Mutating a Minibinder Against a YCII-Related Domain

The target is a YCII-related domain-containing protein from Orbiliaceae.

Target sequence: MAASTFIIVPDHPSAPRLEVRPKHFSKIAAEESNPETASASRTLMGGAYLAEQPRTLDATTWGFEGSALVLELPEGAGEEGAKEWLRTDPYSAGGVWDWEKARIIKFRAGVSNPQDLSAGK

Starting binder sequence: SEFDDEFAKYFVFELFFRSGGEINVFSFPMPMSMESDEEFEEQLEQMDEQVEEMPMSKKDKKKLKAMAREMMRRFFPYIKYFRREKKKAAQ

This is the structural model for those sequences.
């Protein structure tokens, strides 16, 4: 694996995350099903970060605070390319992700020297 | 924004995989405080146990476990980086 981009993107306050979540999952599933799309930009892995341990299996009771993602983006995409990817996701259109506040960290060949593309903003 | 222990204690790992000709999602909640190799290996074993309980063939279970372990090994360094950023924000 060449370069990976790690993104920490907070939710807006009172984000309708569970309402929009099916559209987000459908978009990612479509990316995984399409070889052309997967080779251009793709989510390698990700998930939601929470304030507390889930007490039940009912996600409506979880305190979602945002997403953490590892993406494979076209070479040279940088912070602007990562934020454009975030901006076009259903979570952004649906008012879930505060995508402009995302932290964008680039990892090169391994993880010993990450670059925080969002530092100082 | 600052990260603290209450802010980012848990992460719900979400992995998309193919089973039965469709793309499915595997969700596994895990602590963000996992920093040692021993703690990480314990999480991988817990993940294997959860996969074993899923309604799928033995062949698909074996594939999902291998893929999930591979992806988690790639994610672990990012967990460590996330924790360091949390410490810096707390100072």
């Amino acid at each position: 694996m060449a370069a990976s981009t790690f993104i920490i993107v907070p939710d807006h306050p009172s984000a309708p995350r569970l309402e929009v979540r099916p559209k987000h999952f459908s978009k990612i599933a479509a990316e995984e099903s399409n070889p052309e799309t997967a080779s251009a930009s793709r989510t390698l892995m990700g998930g939601a970060y929470l304030a507390e341990q889930p007490r039940t299996l009912d996600a409506t009771t979880w305190g979602f605070e945002g997403s953490a993602l590892v993406l494979e983006l076209p070479e040279g995409a940088g912070e602007e390319g990562a934020k454009e990817w975030l901006r076009t996701d259903p979570y952004s259109a649906g008012g879930v992700w505060d995508w402009e506040k995302a932290r964008i960290i680039k990892f090169r060949a391994g993880v010993s020297n990450p670059q925080d593309l969002s530092a100082g903003k | 924004s600052e990260f603290d222990d209450e802010f980012a204690k848990y992460f719900v790992f979400e992995l998309f995989f193919r089973s039965g000709g469709e793309i499915n999602v595997f969700s596994f909640p895990m602590p963000m405080s996992m920093e040692s190799d021993e703690e990480f290996e314990e999480q991988l074993e817990q993940m294997d146990e959860q996969v074993e309980e899923m309604p799928m063939s033995k062949k698909d279970k074996k594939k999902l476990k291998a893929m999930a372990r591979e992806m988690m090994r790639r994610f672990f360094p990012y967990i460590k980086y996330f924790r360091r950023e949390k410490k810096k924000a707390a100072q």

Every structure and every effect on binding described here is a computed prediction, not a measurement.

The first mutant combines Ser1Asn, Phe16Pro and Met71Trp, and is predicted to bind much more tightly than the starting design. Residue 1 remains away from the target. In the binder's first strand, Pro16 meets target Phe25 and Ile28, as phenylalanine did. In its third helix, Trp71 keeps methionine's contact with target Met45 and extends to Leu44, plausibly covering more nonpolar surface. The pose also shifts, so no single mutation can be credited. This mutant becomes the parent, the running best from which new mutants are made.

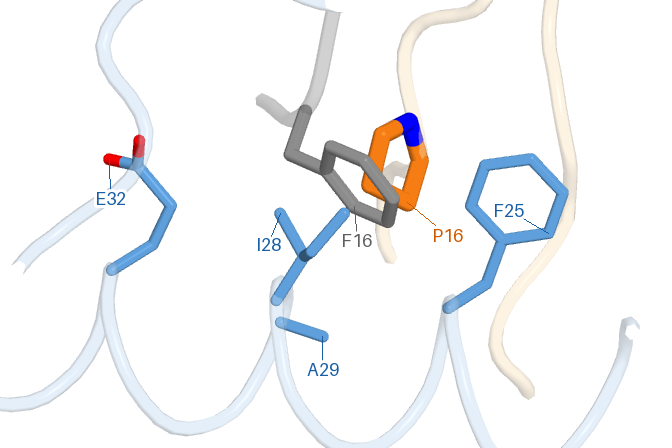
Phe16Pro beside target Phe25 and Ile28, with the old side chain gray, the new one orange and target residues blue. Here and below, any dashes link polar atoms that lie close in one sampled model; the description keeps to bonds found in a majority of the models.

With Trp71Tyr, Pro77Leu and Tyr78Phe, all in the third helix, predicted binding is reduced. Tyr71 preserves contact with target Leu44 and Met45, but Leu77 loses proline's contact with Val111. Lacking a hydroxyl, Phe78 cannot hydrogen-bond to target Ser4, and it also leaves Val70 and Val111. The helix appears less fully seated, and the parent is kept.

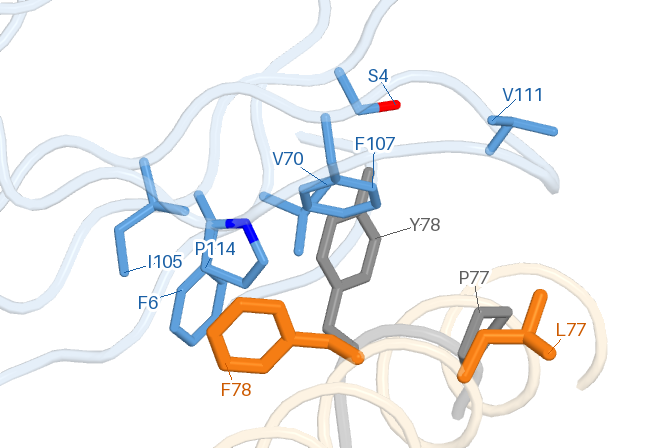
Tyr78Phe and Pro77Leu near target Ser4, Phe6, Phe107 and Val111.

Val12Gln with Tyr78Ser is predicted to bind far more weakly. The mutant cannot be placed reliably, so only the parent offers clues. There, Val12 pairs its backbone with target Ala48 and rests its side chain among Leu50, Pro54 and Trp62, while Tyr78 covers Phe6 and Phe107. Both mutations put polar groups against nonpolar patches, a likely cost.

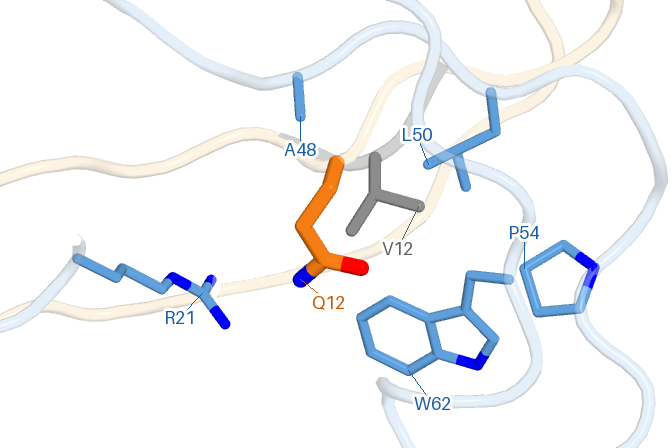
Val12Gln among target Ala48, Leu50, Pro54 and Trp62.

When Glu14Gln, Arg74Gln and Tyr81Val are combined, the modelled interface deteriorates sharply. Gln14 keeps the backbone pairing with target Gly46, but loses the salt bridge to Arg21 and a hydrogen bond to the Ala48 backbone. In the helix, Gln74 gives up arginine's hydrogen bond to the target Leu44 backbone, and Val81 only grazes Phe107. The missing charge at 14 is a plausible cause, though not an isolated one.

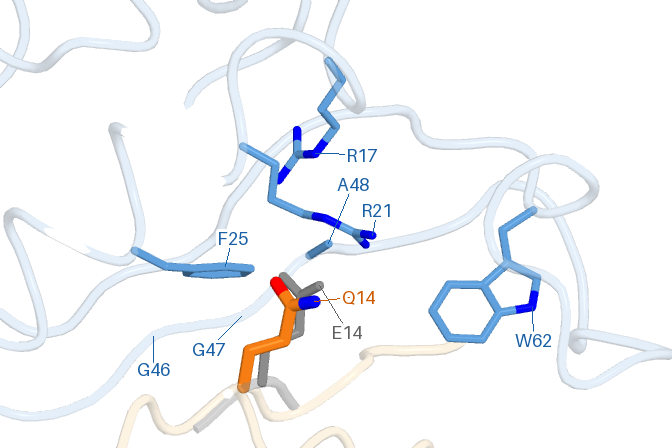
Glu14Gln with target Arg17, Arg21, Phe25 and Ala48.

Pro16Ala and Ser27Ile together greatly reduce predicted binding. No dependable binding mode remains. In the parent, Pro16 touches target Phe25 and Ile28, and Ser27, in the second strand, touches Trp62. Alanine may offer too little surface, or isoleucine may crowd the tryptophan.

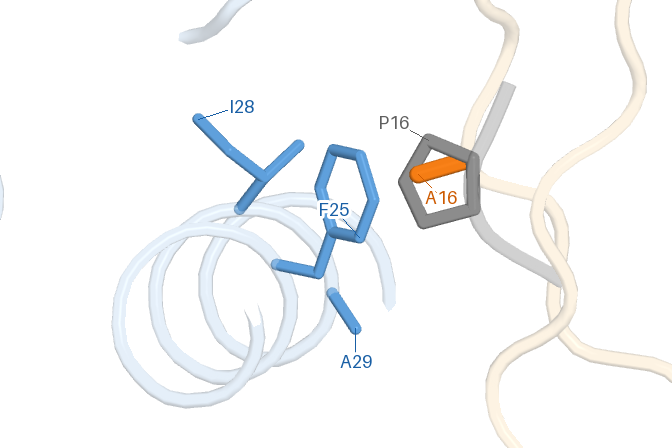
Pro16Ala near target Phe25, Ile28 and Ala29.

The mutant carrying Phe3Tyr, Phe11Leu and Val12Thr is predicted to bind more weakly. In the first helix, residue 3 moves from target Ile8 to Arg103 and Ile105. In the first strand, Leu11 touches only target Tyr49, whereas phenylalanine spanned Met45, Gly47, Ala48 and Ala68. Thr12 keeps its backbone pairing and its contact with target Trp62 but loses Leu50 and Pro54, suggesting that valine's shape is less useful once it carries a hydroxyl.

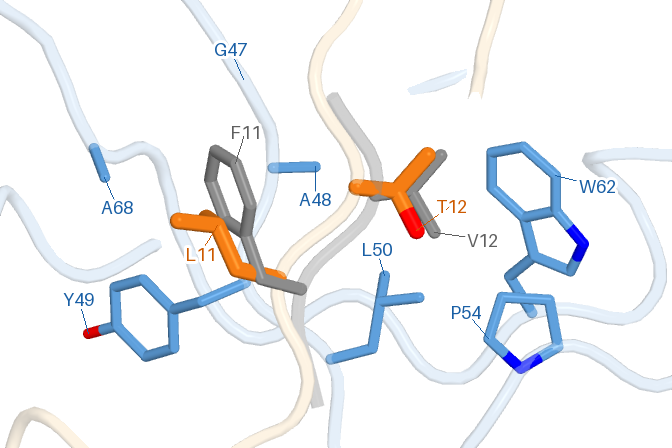
Val12Thr and Phe11Leu near target Ala48, Tyr49, Leu50 and Trp62.

Combining Phe11Leu with Pro77Ile and Phe82Glu also lowers predicted binding. Leu11 again covers less, reaching only target Gly47 and Tyr49; a flat ring may suit the shallow surface left by glycine and alanine. In the helix, Ile77 loses target Val111, and charged Glu82 abandons the nonpolar Phe6 and Ile105.

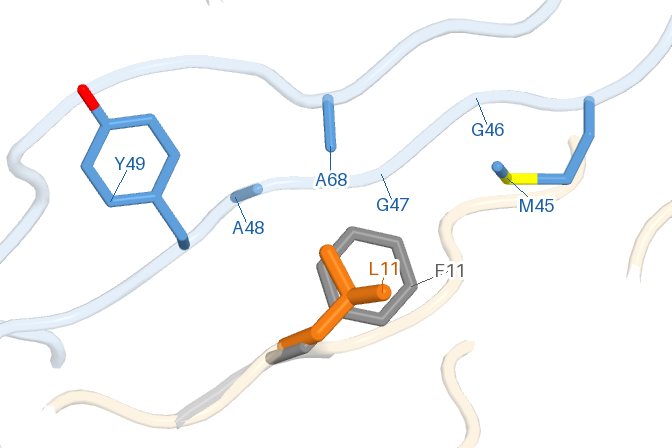
Phe11Leu over target Met45, Gly47, Tyr49 and Ala68.

Ile23Met, Tyr78Trp and Tyr81Leu give a mutant predicted to bind much more weakly. Its position on the target is uncertain. In the parent, Ile23 of the second strand meets target Ser26 and Ala29, and both tyrosines lie against Phe107. Tryptophan may be too bulky at 78, but no contacts are available to confirm this.

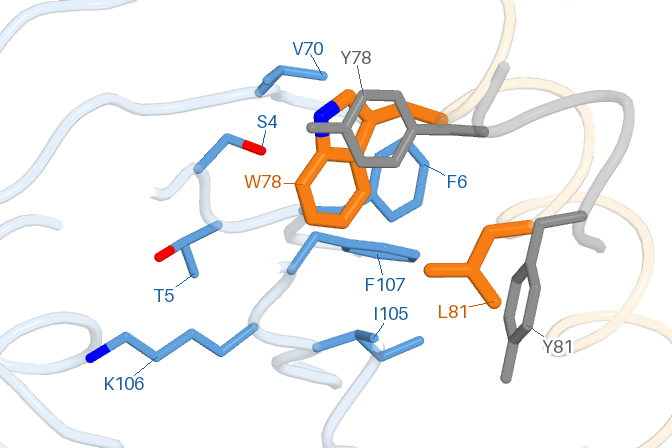
Tyr78Trp and Tyr81Leu, with the mutant laid onto the parent's pose, near target Phe6, Val70 and Phe107.

With Ala8Leu, Val12Phe and Arg74Trp, predicted binding falls steeply. No convincing complex emerges. Ala8 is a loop residue without lasting target contact, whereas Val12 already fits against target Leu50, Pro54 and Trp62, where a ring may lack room. Trp74 would also replace the arginine that hydrogen-bonds to the target Leu44 backbone.

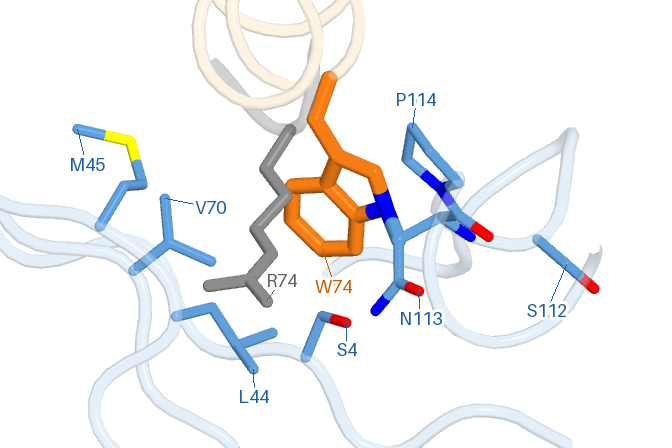
Arg74Trp near target Leu44, Met45 and Val70.

Trp71Gln, Arg74Leu and Tyr81Gln leave predicted binding essentially unchanged. Gln71 still lies along target Leu44 and Met45, and Gln81 keeps Phe107 while losing Pro114. Leu74 forfeits the hydrogen bond to target Leu44, but is also rid of a like charge near Arg42, which may compensate. None of the three original side chains seems indispensable here. The parent is retained.

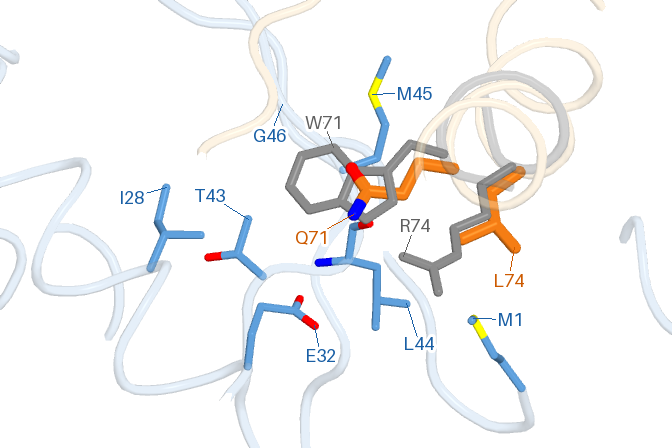
Trp71Gln and Arg74Leu beside target Thr43, Leu44 and Met45.

The alanine mutant Phe3Ala, Tyr10Ala, Tyr78Ala is predicted to bind more weakly. Ala3 no longer reaches target Ile8. Ala10 keeps its backbone hydrogen bond to target Leu50, which needs no side chain, but packs only against Glu52 and Gln53. Ala78 retains target Phe6 and Phe107 while losing Ser4, Val70 and Val111. Removing three rings at once probably sacrifices too much buried surface.

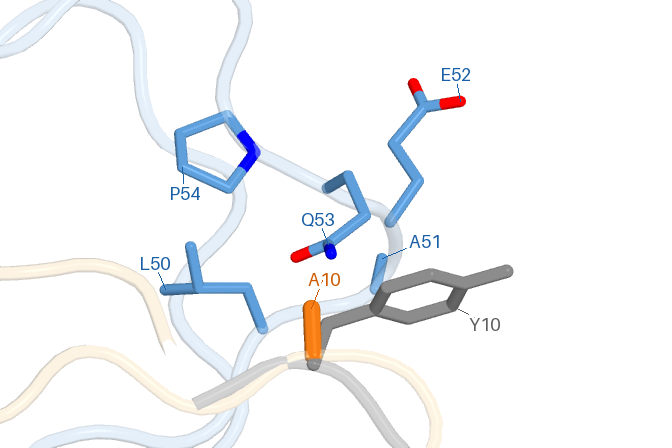
Tyr10Ala beside target Leu50, Ala51, Glu52 and Gln53.

For Tyr10Ile with Tyr78Asp, the modelled interface deteriorates severely. The binder finds no reliable placement. Isoleucine removes the ring that lay along target Leu50 to Gln53, and aspartate brings a charge to the patch formed by Phe6, Val70 and Phe107. Burying that charge is probably costly, although the two effects cannot be separated.

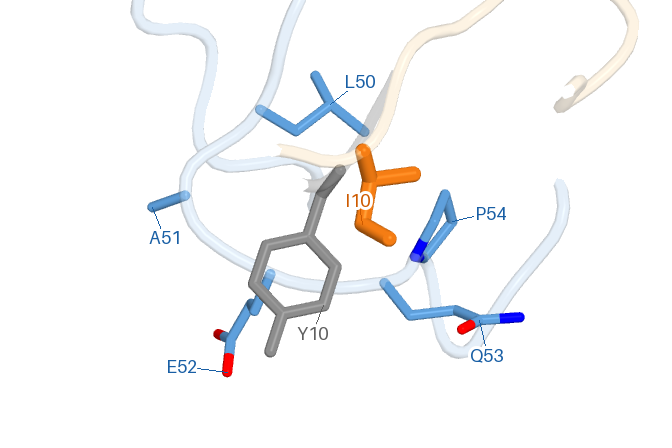
Tyr10Ile along target Leu50, Glu52, Gln53 and Pro54.

Predicted binding is about the same after Phe13Leu and Tyr81Leu. In the first strand, Leu13 leaves target Met45 and just brushes Gly46 and Gly47, while Leu81 keeps Phe107 but not Pro114. Both positions appear to tolerate a smaller hydrophobic residue, which suggests that Tyr81Leu was not the main liability when it accompanied Ile23Met and Tyr78Trp. The parent stays.

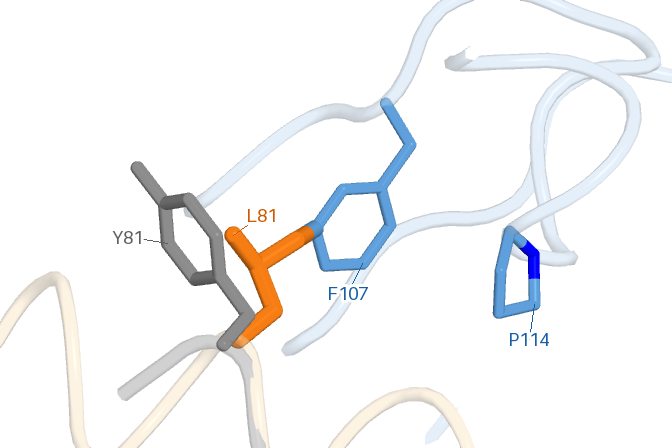
Tyr81Leu with target Phe107 and Pro114.

Val25Trp, Trp71Asn and Phe75Ile reduce predicted binding by a wide margin. In the second strand, Trp25 meets only target Phe25, as valine did, so its bulk adds no partner. Asn71, shorter than the tolerated glutamine, scarcely reaches target Leu44 and Met45, and Ile75 keeps Met45 but loses Phe6. The pose shifts, perhaps through crowding on one side and a looser helix on the other.

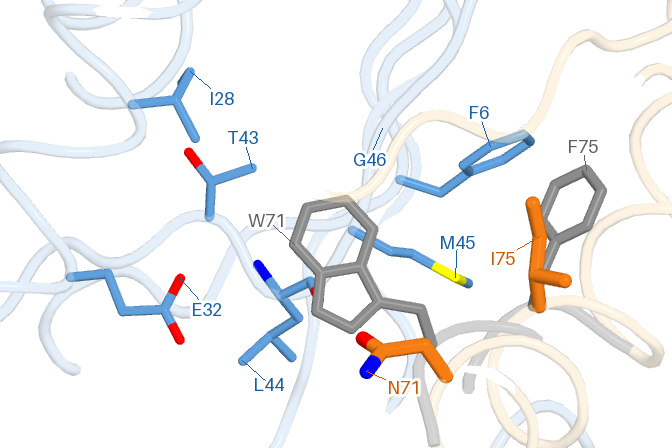
Trp71Asn and Phe75Ile near target Phe6, Leu44 and Met45.

With Pro77Phe and Ile79Phe, predicted binding is improved. Phe77 holds the contact with target Val111, and Phe79 reaches Phe6 and Met45, where isoleucine had no lasting partner. Binder Glu2 and Asp4 also gain backbone hydrogen bonds to target Arg103. Added aromatic packing is a plausible explanation. Removing proline may steady the helix too, but leucine and isoleucine did so in mutants that fared worse. Both mutations pass into the new parent.

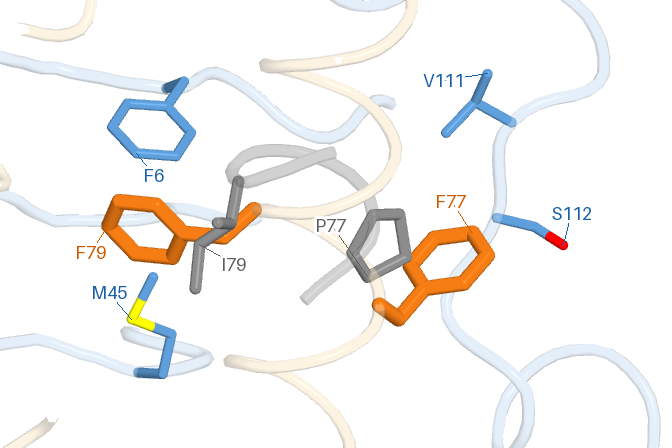
Pro77Phe and Ile79Phe with target Phe6, Met45 and Val111.

Adding Met67Lys and Tyr78Ala gives a mutant predicted to bind more weakly. In the third helix, Lys67 forms a salt bridge with target Glu32, where methionine made no lasting contact. Ala78, however, keeps only target Phe6 and Phe107, giving up Leu44, Val70 and the hydrogen bond to Ser4. The binder's N-terminal bonds to target Arg103 also disappear. The new ion pair apparently does not cover these losses, and the parent is kept.

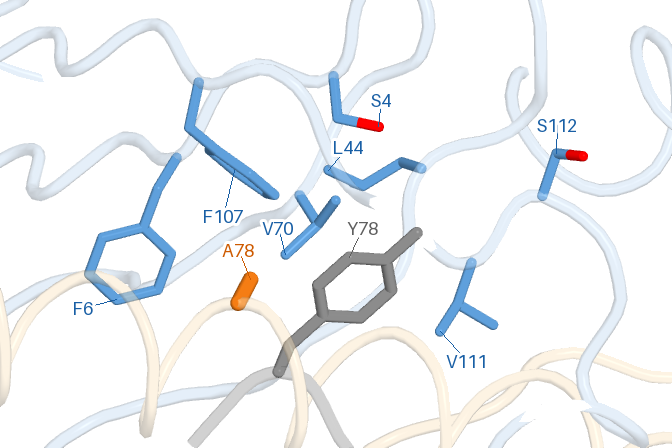
Tyr78Ala among target Ser4, Phe6, Leu44, Val70 and Phe107.

Pro29Ser, Met67Lys and Tyr78Ala together are predicted to bind more tightly than the parent. Lys67 and Ala78 make the same contacts as in the preceding mutant, so the difference traces to Pro29Ser, at least in this background. Ser29, in the second strand, keeps target Pro54 but loses Leu57, so its own contacts do not explain the gain. The pose shifts, and binder Phe11 and Phe13 regain target Met45. Replacing a rigid proline may let the sheet settle more closely. All three mutations are carried forward.

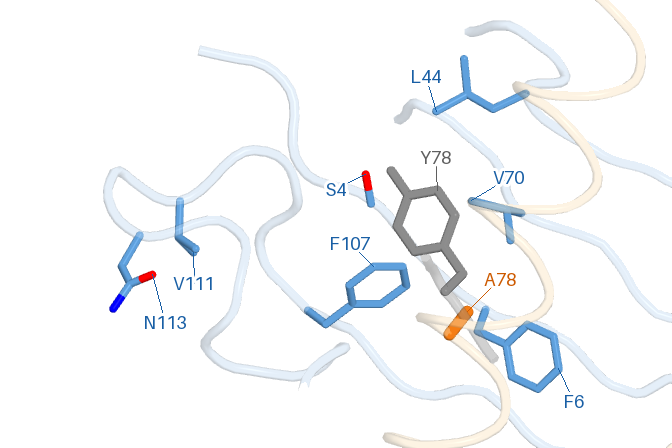
Tyr78Ala, in the mutant containing Pro29Ser, near target Phe6, Val70 and Phe107.

With Trp71Glu, Arg74Leu and Lys86Leu, the modelled interface deteriorates. In this parent, both Trp71 and Arg74 hydrogen-bond to the target Leu44 backbone, and both bonds are lost. Leu74 gains target Val70 and Phe107, and Leu86 removes a like charge near Arg103, but these apparently do not compensate. Since Arg74Leu was tolerated alongside Gln71, the charge of Glu71 against target Leu44 and Met45 is one suspect, though the backgrounds differ. The parent is retained.

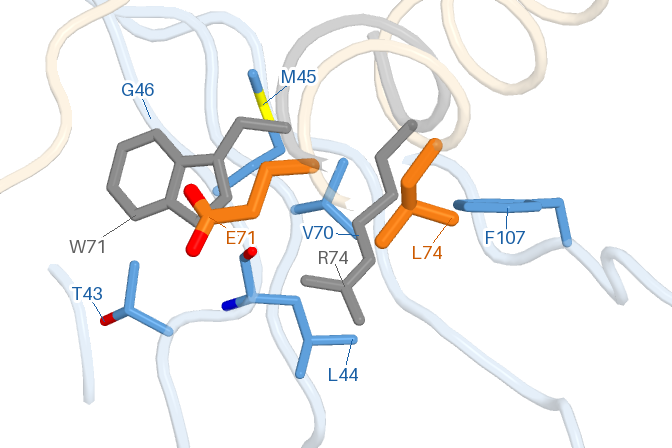
Trp71Glu and Arg74Leu near target Leu44, Met45, Val70 and Phe107.

The best design therefore carries Ser1Asn, Phe16Pro, Pro29Ser, Met67Lys, Met71Trp, Pro77Phe, Tyr78Ala and Ile79Phe. It is predicted to bind far more tightly than the starting design, with a confidently modelled interface.

Final binder sequence: NEFDDEFAKYFVFELPFRSGGEINVFSFSMPMSMESDEEFEEQLEQMDEQVEEMPMSKKDKKKLKAKAREWMRRFFFAFKYFRREKKKAAQ

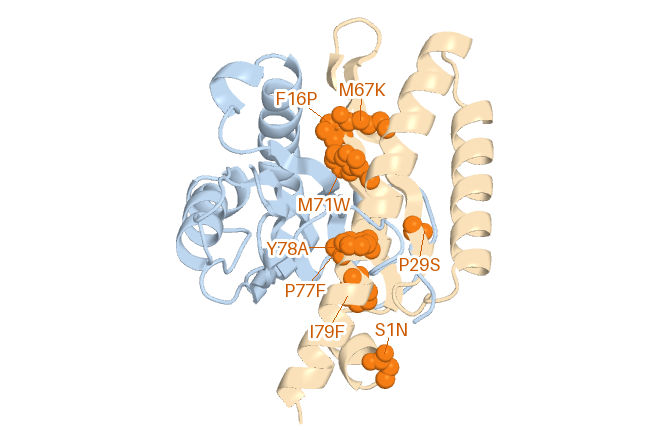
The final complex, with the target pale blue, the binder pale orange and side chains that differ from the start as orange spheres.

For this target, the predictions favor a binder strand whose residues 10, 12 and 14 pair with the backbone of target Leu50, Ala48 and Gly46. The preferred side chains are aromatic at 10 and 11, compact and nonpolar at 12, and acidic at 14, facing target Arg17 and Arg21. Proline at 16 suits target Phe25 and Ile28, and serine is favored over proline at 29 when Lys67 and Ala78 are present.

They also favor a helix that covers the target's nonpolar surface around Phe6, Leu44, Met45, Ile105 and Phe107, with a long uncharged residue at 71 and phenylalanines at 75, 77, 79 and 82. Position 78 accepts tyrosine or, in the right setting, alanine, while 13 and 81 allow some variation. Mutants with polar or bulky residues at 12, no charge at 14, acidic residues at 71, 78 or 82, or tryptophan at 25 or 78 all have reduced predicted binding. These choices are best avoided, bearing in mind that each was tested only alongside other mutations.